# A helical minibinder on the Microlunatus DUF4333 domain-containing protein

The surface covered by the binder consisted of several loops, a stretch of strand and one side of a helix, with exposed hydrophobic side chains bordered by basic ones. It belonged to a DUF4333 domain-containing protein from Microlunatus, possibly represented here by one domain. The 91-residue binder faced it with two helices. All structures and changes in binding came from a computational model, and none was measured.

Target sequence: MNTAVMNAADQPVIAWPKITATLGTGAEQTVEGTLVINGVPHRCRAASTDLLRTGMIAKCTATAIMLGRPVRVEVIEAVQTDDRAPSQSWTLAVRPDGIVQELDSRGRIVGTGDDLLSIEGPCRGCGISTPVTSTRCTSCGTAEPLAVAADQQR

Starting binder: NELKRKLREELIEELEEELDREQEKFLRKLRKVIRRYARKIAKAGGKGGVEELEDELSEERRRMNDKLMREMARWDKREMRRINRIVEKVN

Here is the predicted structure of the unmutated complex.
Amino acid sequence: MNTAVMNAADQPVIAWPKITATLGTGAEQTVEGTLVINGVPHRCRAASTDLLRTGMIAKCTATAIMLGRPVRVEVIEAVQTDDRAPSQSWTLAVRPDGIVQELDSRGRIVGTGDDLLSIEGPCRGCGISTPVTSTRCTSCGTAEPLAVAADQQR
Amino acid sequence: NELKRKLREELIEELEEELDREQEKFLRKLRKVIRRYARKIAKAGGKGGVEELEDELSEERRRMNDKLMREMARWDKREMRRINRIVEKVN
Repeated sequence: MNTAVMNAADQPVIAWPKITATLGTGAEQTVEGTLVINGVPHRCRAASTDLLRTGMIAKCTATAIMLGRPVRVEVIEAVQTDDRAPSQSWTLAVRPDGIVQELDSRGRIVGTGDDLLSIEGPCRGCGISTPVTSTRCTSCGTAEPLAVAADQQR
Repeated sequence: NELKRKLREELIEELEEELDREQEKFLRKLRKVIRRYARKIAKAGGKGGVEELEDELSEERRRMNDKLMREMARWDKREMRRINRIVEKVN
């Protein structure tokens, strides 16, 4: 494992930039959410929760690549129809290689991640499976092939 | 080694505090930009152009965030190398 790109297993993941991913239940045919990075909201919309998560992960992965280390993401998912279950939250590390791992209460990555795979999703331009690390689809050339930001889907 | 781990945690906390201060500076600048656009929208008074102003605000916020992220990425890498060197010397 190249430690220059990855956080060591016993080191806390730095909680900057502050990233919060909120996934809601938007309109009937779409799922909406907001990815806040450094206090700047990016409204997101997708046809499914899985597409929304993957697109948000892709944007966090791009941030991690720029920094050369994992980033900490606080995820909040709304539970739509039942007040008994409050919104669920957990804290994740998104690594520059597109692997996502849980963090413990001290901000350390739980586990080694050796058997985990980079997250992938369908390209918005052609539908082929594309890693979250991709800035451009290798099949159709679409930039940011997993983007879910509302201003990028117009 | 428990001593190295505790030292690294302390240095990371210090770095986070410095980064939080830089984020606060950025948020102050961002609030000024948001207030400027709020005034422009109020002057539009419901006639056309509000959507264009909202698009301009969105683009300016993105541009400001991208600039901050580039500047801070270089600093973050430098500080992480410093922390690693300090921790390595504890032996």

Each mutant was made from, and compared with, the best design so far, called the working design. Residues belong to the binder unless marked as the target's.

## The first helix and the target's loops

Introducing p.Glu17Arg gave no appreciable shift in predicted binding. Neither side chain made a lasting contact with the target, which probably explains why the charge reversal was tolerated. The starting binder remained the working design.

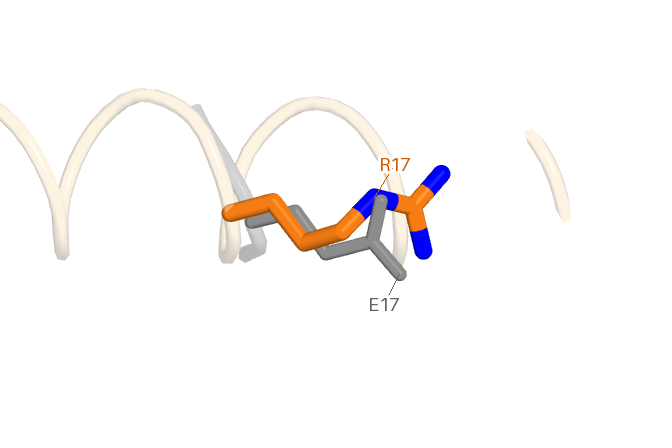
The p.Glu17Arg site, with the old side chain gray and the new one orange; target residues, blue in these close-ups, are too distant to be drawn here. The close-ups each come from a single predicted structure, whose polar contacts are dashed; the text counts only contacts that most of the models share.

The next mutant combined p.Glu9Ser, p.Leu30Ala and p.Arg62Lys, and its predicted binding was on par with the working design's. Glu9 had rested on target Pro12 and formed salt bridges with target Arg106 and Arg108, whereas serine only grazed the proline. Positions 30 and 62 lost marginal contacts. The binder shifted, and new hydrogen bonds from Gln23 to target Trp16 and Asn38 may have offset the losses. The replacements were not kept.

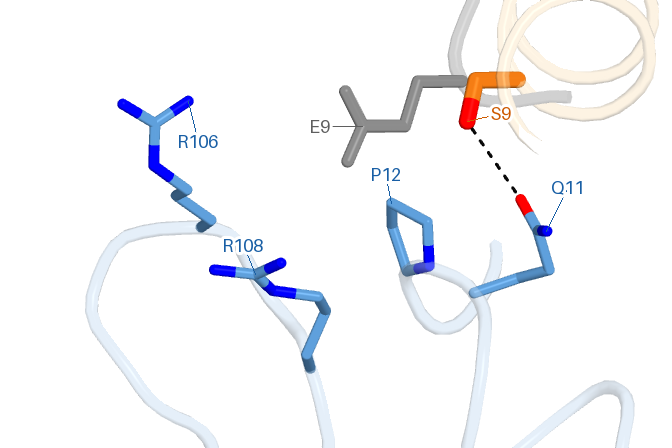
The p.Glu9Ser replacement with target Gln11, Pro12, Arg106 and Arg108.

Against the target, the form carrying p.Arg5Glu, p.Glu16Tyr and p.Leu27Ser was predicted to perform worse than the working design. It could not be placed reliably, so its contacts were unknown. Removing Arg5 from beside target Arg108 should have eased repulsion. However, Glu16 had lain against target Ile14 and hydrogen-bonded to the backbone of target Ala15, and Leu27 had covered target Gly39. Disturbing either site could have outweighed that relief.

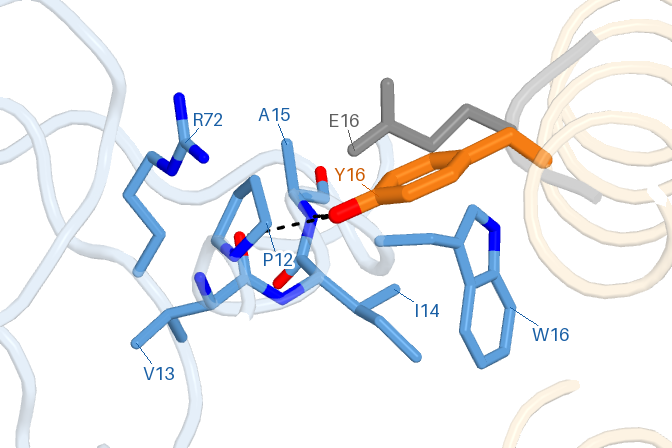
The p.Glu16Tyr replacement with target Pro12 to Trp16 and Arg72.

## Both helices around target Trp16 and Asn38

Introduced into the working design, p.Asn65Asp produced no net change in predicted binding. Asparagine had sat against target Val40, while the similarly sized aspartate only brushed target Val40 and His42. Met69 lost contact with target Trp16, but Gln23 gained a hydrogen bond to the backbone of target Asn38, perhaps an even trade. Asn65 was retained.

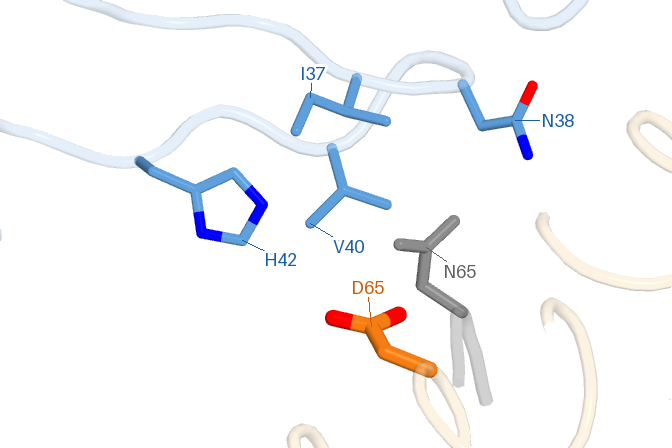
The p.Asn65Asp replacement with target Ile37, Asn38, Val40 and His42.

Introducing p.Glu16Tyr, p.Asp20Gln and p.Gln23Phe brought a decline in predicted binding. No dependable binding arrangement emerged. The original residues had supplied the backbone hydrogen bond to target Ala15, a salt bridge to target Lys18 and contact with target Asn38, respectively. Neutral glutamine could not preserve the salt bridge. Tyr16 had now appeared in two weaker mutants, though never alone.

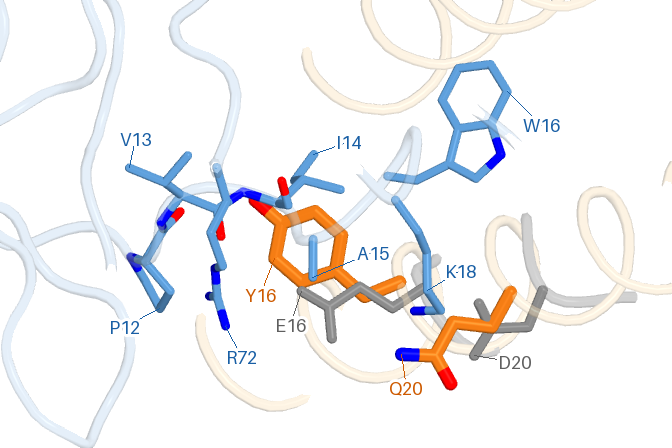
The p.Glu16Tyr and p.Asp20Gln replacements, laid onto the earlier design's pose, with target Ile14, Ala15, Trp16 and Lys18.

The p.Leu68Trp mutant was assessed next, and its predicted binding matched that of the working design. Leucine had scarcely reached target Asn38, whereas the larger indole lay against both target Trp16 and Asn38. Phe26 meanwhile lost contact with target Val40, possibly cancelling the benefit. There was evidently room for an aromatic ring at position 68, but the replacement was not kept.

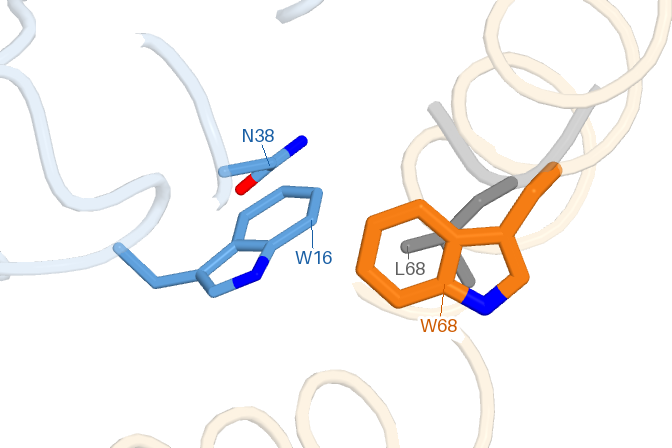
The p.Leu68Trp replacement with target Trp16 and Asn38.

Against the target, the form with p.Phe26Gly, p.Arg61Phe and p.Asp76Arg was predicted to perform far worse. Its position on the target was uncertain. Glycine removed the ring that had covered target Val40 and may have destabilized the first helix. Arg76 put a positive charge where aspartate had paired with target Arg69 and touched target Leu67. Arg61 had made only slight contact with target Val40 and Pro41. The three effects could not be separated.

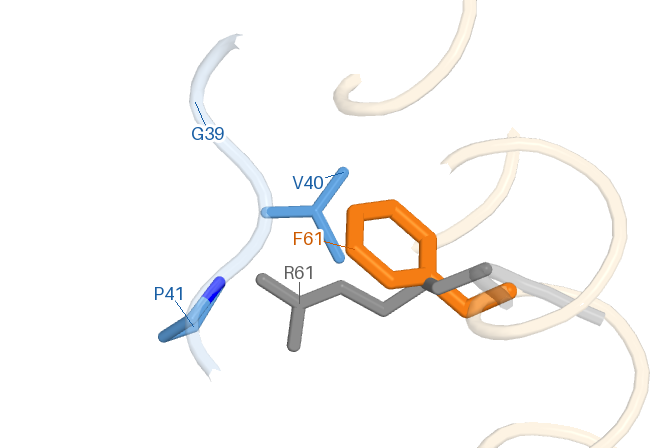
The p.Arg61Phe replacement, laid onto the earlier design's pose, with target Gly39, Val40 and Pro41.

## Target Ile14 and the contacts across the interface

Introduced into the working design, p.Glu16Asp produced a large gain in predicted binding. Aspartate, one methylene shorter, kept both the contact with target Ile14 and the hydrogen bond to the backbone of target Ala15. Around it, Ile12 now met target Pro12, Leu15 met target Ile14, and Gln23 met target Lys18. The shorter side chain plausibly let the helix settle closer while still satisfying the backbone. This mutant became the working design.

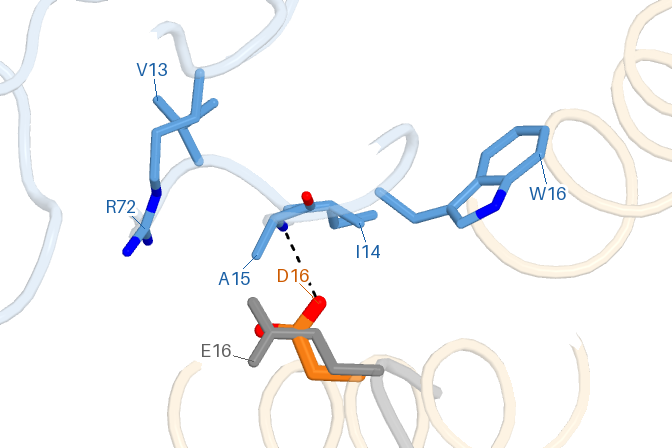
The p.Glu16Asp replacement with target Val13, Ile14, Ala15, Trp16 and Arg72.

Introducing p.Asp20Tyr, p.Met72Gln and p.Met80Phe gave a steep decline in predicted binding. Tyr20 gave up the salt bridge to target Lys18 and only skimmed target Trp16. Polar Gln72 hardly reached that tryptophan, against which methionine had packed. Phe80 preserved the contact with target Ile14, making the other two replacements likelier causes. Gln23, Leu30 and Asn65 also lost contacts along target Ile37 to Val40.

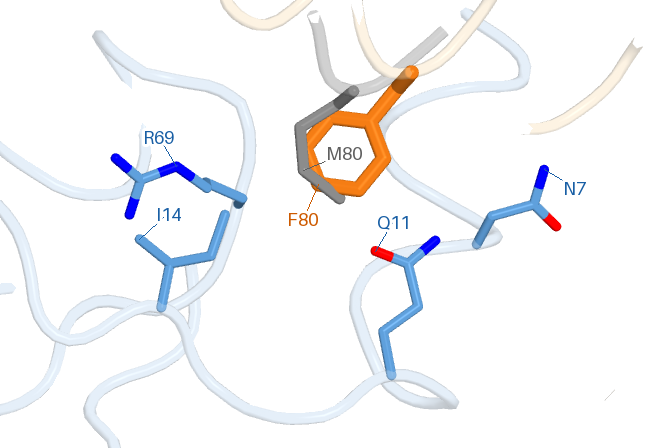
The p.Met80Phe replacement with target Asn7, Gln11, Ile14 and Arg69.

For the p.Arg62Gln mutant, predicted binding was weaker than that of the working design. In this background Arg62 lay against target His42, hydrogen-bonded to it and formed a salt bridge with target Asp151. Shorter, uncharged glutamine made only glancing contact with target Val40 and His42, and Leu15, Leu30 and Asn65 lost contacts too. Reach and charge seemed to matter here; the earlier, tolerated lysine had kept the charge and replaced an arginine that was barely engaged.

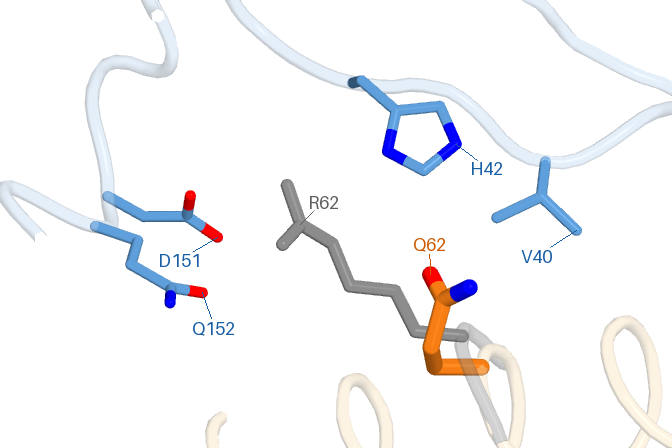
The p.Arg62Gln replacement with target Val40, His42, Asp151 and Gln152.

## The target's Asn38 to Pro41 segment

Against the target, the p.Gln23Tyr form was predicted to perform far worse than the working design. Tyrosine still lay against target Lys18 and Asn38 but lost glutamine's hydrogen bond to the latter. Although Leu68 gained contact with target Asn38, Leu30, Arg62 and Asp76 lost their packing against target Val40, His42 and Leu67, respectively. With these neighbors, the ring appeared to unsettle the wider interface.

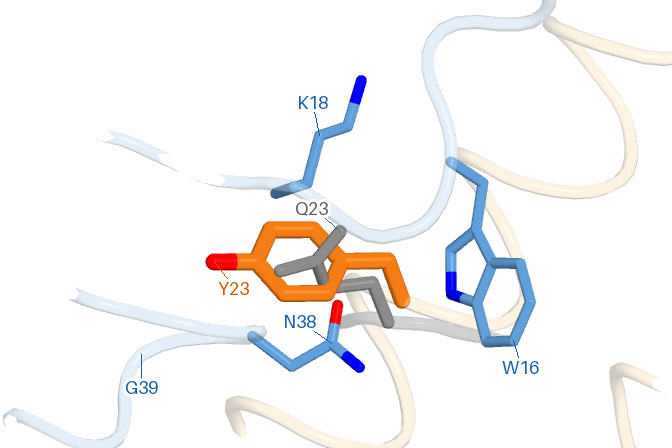
The p.Gln23Tyr replacement with target Trp16, Lys18, Asn38 and Gly39.

Introduced together, p.Ile12Asp, p.Gln23Trp and p.Glu88Asp produced a large loss in predicted binding. The model found no convincing placement. Asp12 put a charge where isoleucine had covered hydrophobic target Pro12 and Ile14, and Trp23 added considerable bulk beside target Lys18 and Asn38. Either could have been responsible. Glu88 had no persistent target contact and was a less likely cause.

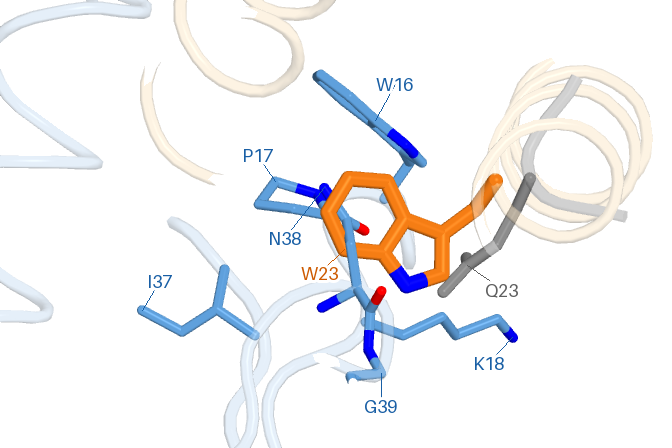
The p.Gln23Trp replacement, laid onto the earlier design's pose, with target Trp16 to Lys18 and Ile37 to Gly39.

Introducing p.Arg61His gave a sharp decline in predicted binding. Arginine had stretched across target Val40 and Pro41, while histidine reached only the valine. Met69 gained contact with target Asn38, but Asp20 lost its salt bridge to target Lys18, and Gln23 no longer packed against target Lys18 or Asn38. The long arginine may have helped hold the whole binder in register.

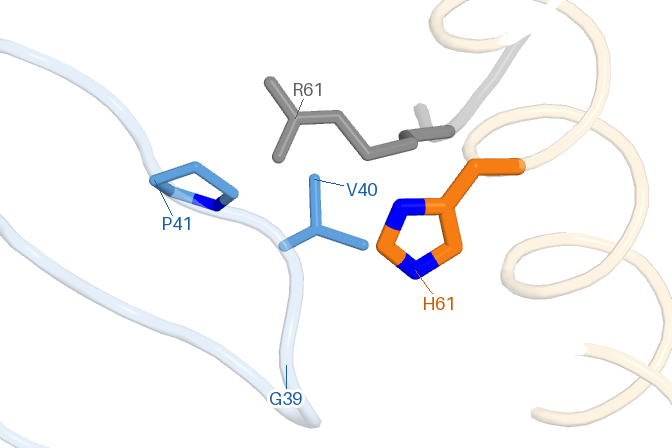
The p.Arg61His replacement with target Gly39, Val40 and Pro41.

Next came the mutant with p.Gln23Tyr, p.Leu68Tyr and p.Met80Phe, whose predicted binding was stronger than that of the working design. Tyr23 again lay against target Lys18 and Asn38. Tyr68 kept leucine's contact with target Trp16, added a hydrogen bond to it and reached target Asn38. Phe80 covered target Ile14 and now target Arg69 as well. Phe26 lost contact with target Val40, and Met69 with target Met66.

Since Tyr23 alone had been strongly unfavorable, its effect apparently depended on its partners. The two tyrosines may have worked together around target Asn38, but no single replacement could be credited. All three were carried into the new working design.

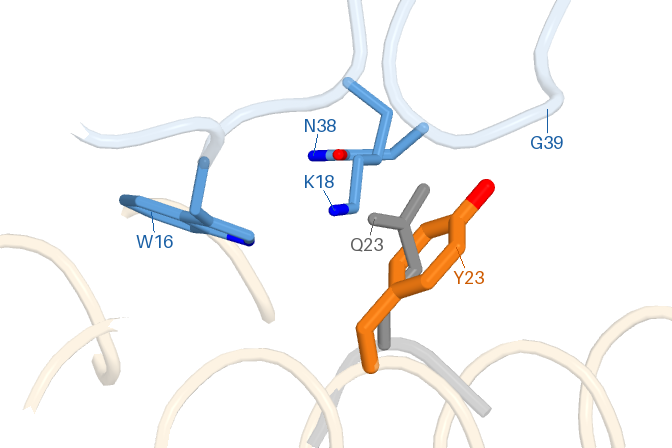
The p.Gln23Tyr replacement with target Trp16, Lys18, Asn38 and Gly39.

Against the target, the form with p.Arg8Thr, p.Tyr23Thr and p.Tyr68Ser was predicted to perform far worse. Thr8 kept the contact with target Gln11. Thr23 hydrogen-bonded to target Trp16 and Asn38 but no longer reached target Lys18, and Ser68 made no stable contact. Ile12 and Asp16 gained interactions, while Phe26 and Leu30 came away from target Asn38 to Val40. The new hydrogen bonds apparently could not replace the surface covered by the two rings.

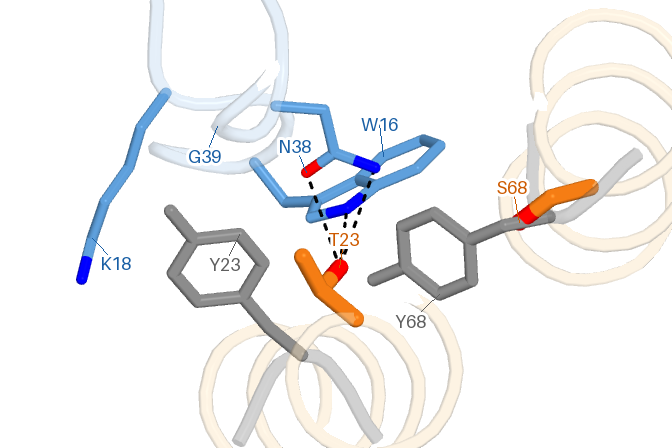
The p.Tyr23Thr and p.Tyr68Ser replacements with target Trp16, Lys18, Asn38 and Gly39.

## The target's Pro12 to Trp16 loop and the interface margins

Introduced into the working design, p.Glu13Tyr, p.Ile34Arg and p.Met72Leu produced no net change in predicted binding. Unlike glutamate, Tyr13 reached the target, resting on its Pro12 and hydrogen-bonding to its Arg106 backbone. Position 34 stayed out of contact, and Leu72 preserved the hydrophobic contact with target Trp16. Arg61 lost touch with target Pro41, which may have offset the additions. The working design was unchanged.

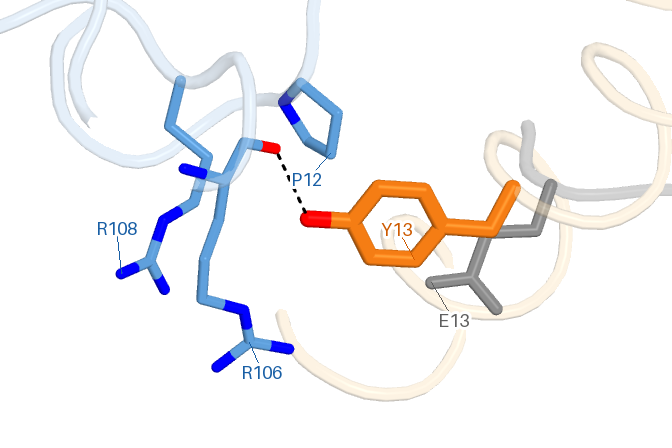
The p.Glu13Tyr replacement with target Pro12, Arg106 and Arg108.

Introducing p.Asp16Met, p.Arg61His and p.Arg62Lys gave a large decline in predicted binding. No trustworthy pose was obtained. Methionine lacked the carboxylate suited to the backbone of target Ala15, and the arginines that had covered target Val40, Pro41 and His42 were both gone. His61 had already been costly alone, so the loss could not be assigned to position 16.

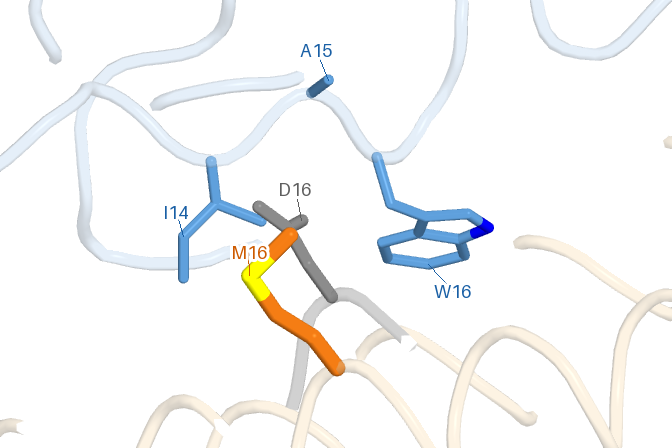
The p.Asp16Met replacement with target Ile14, Ala15 and Trp16.

## The whole interface

The best design carried p.Glu16Asp, p.Gln23Tyr, p.Leu68Tyr and p.Met80Phe. Its interface was modelled with confidence, and its predicted binding was far stronger than that of the starting binder.

Final binder: NELKRKLREELIEELDEELDREYEKFLRKLRKVIRRYARKIAKAGGKGGVEELEDELSEERRRMNDKYMREMARWDKREFRRINRIVEKVN

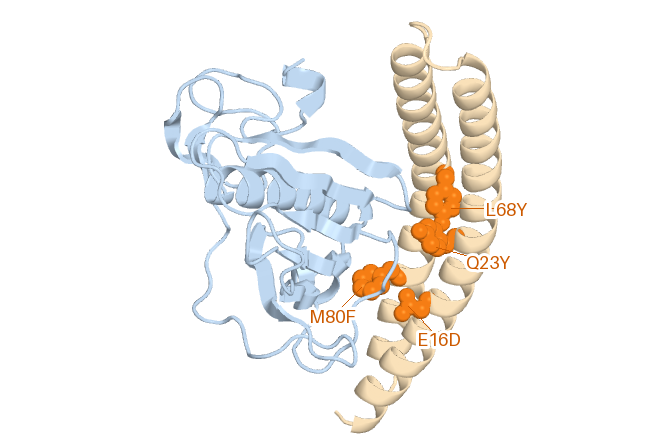
The final complex, with the target pale blue, the binder pale orange and side chains that differ from the start shown as orange spheres.

The predictions favored, most clearly, a short acidic side chain at position 16, hydrogen-bonded to the backbone of target Ala15, with hydrophobic Ile12 and Leu15 against target Pro12 and Ile14. Leu19, Met69 and Met72 covered target Trp16, and leucine appeared acceptable at 72. Tyrosines at 23 and 68 around target Asn38, with Phe80 against target Ile14 and Arg69, were favored as a set. Long arginines at 61 and 62 suited target Val40 to His42, each supported by a single replacement. Asp20 and Asp76 complemented target Lys18 and Arg69, although neither was tested alone.

The predictions argued against histidine at 61, glutamine at 62 and tyrosine at 23 without its partners. With less certainty, because they occurred only in combinations, they also disfavored tyrosine or methionine at 16, a charge at 12, loss of the acids at 20 and 76, glycine at 26, glutamine at 72, and shrinking both tyrosines. Extra contacts at one site brought no predicted gain in several mutants that lost contacts elsewhere, so each replacement had to be judged by the fit of both helices.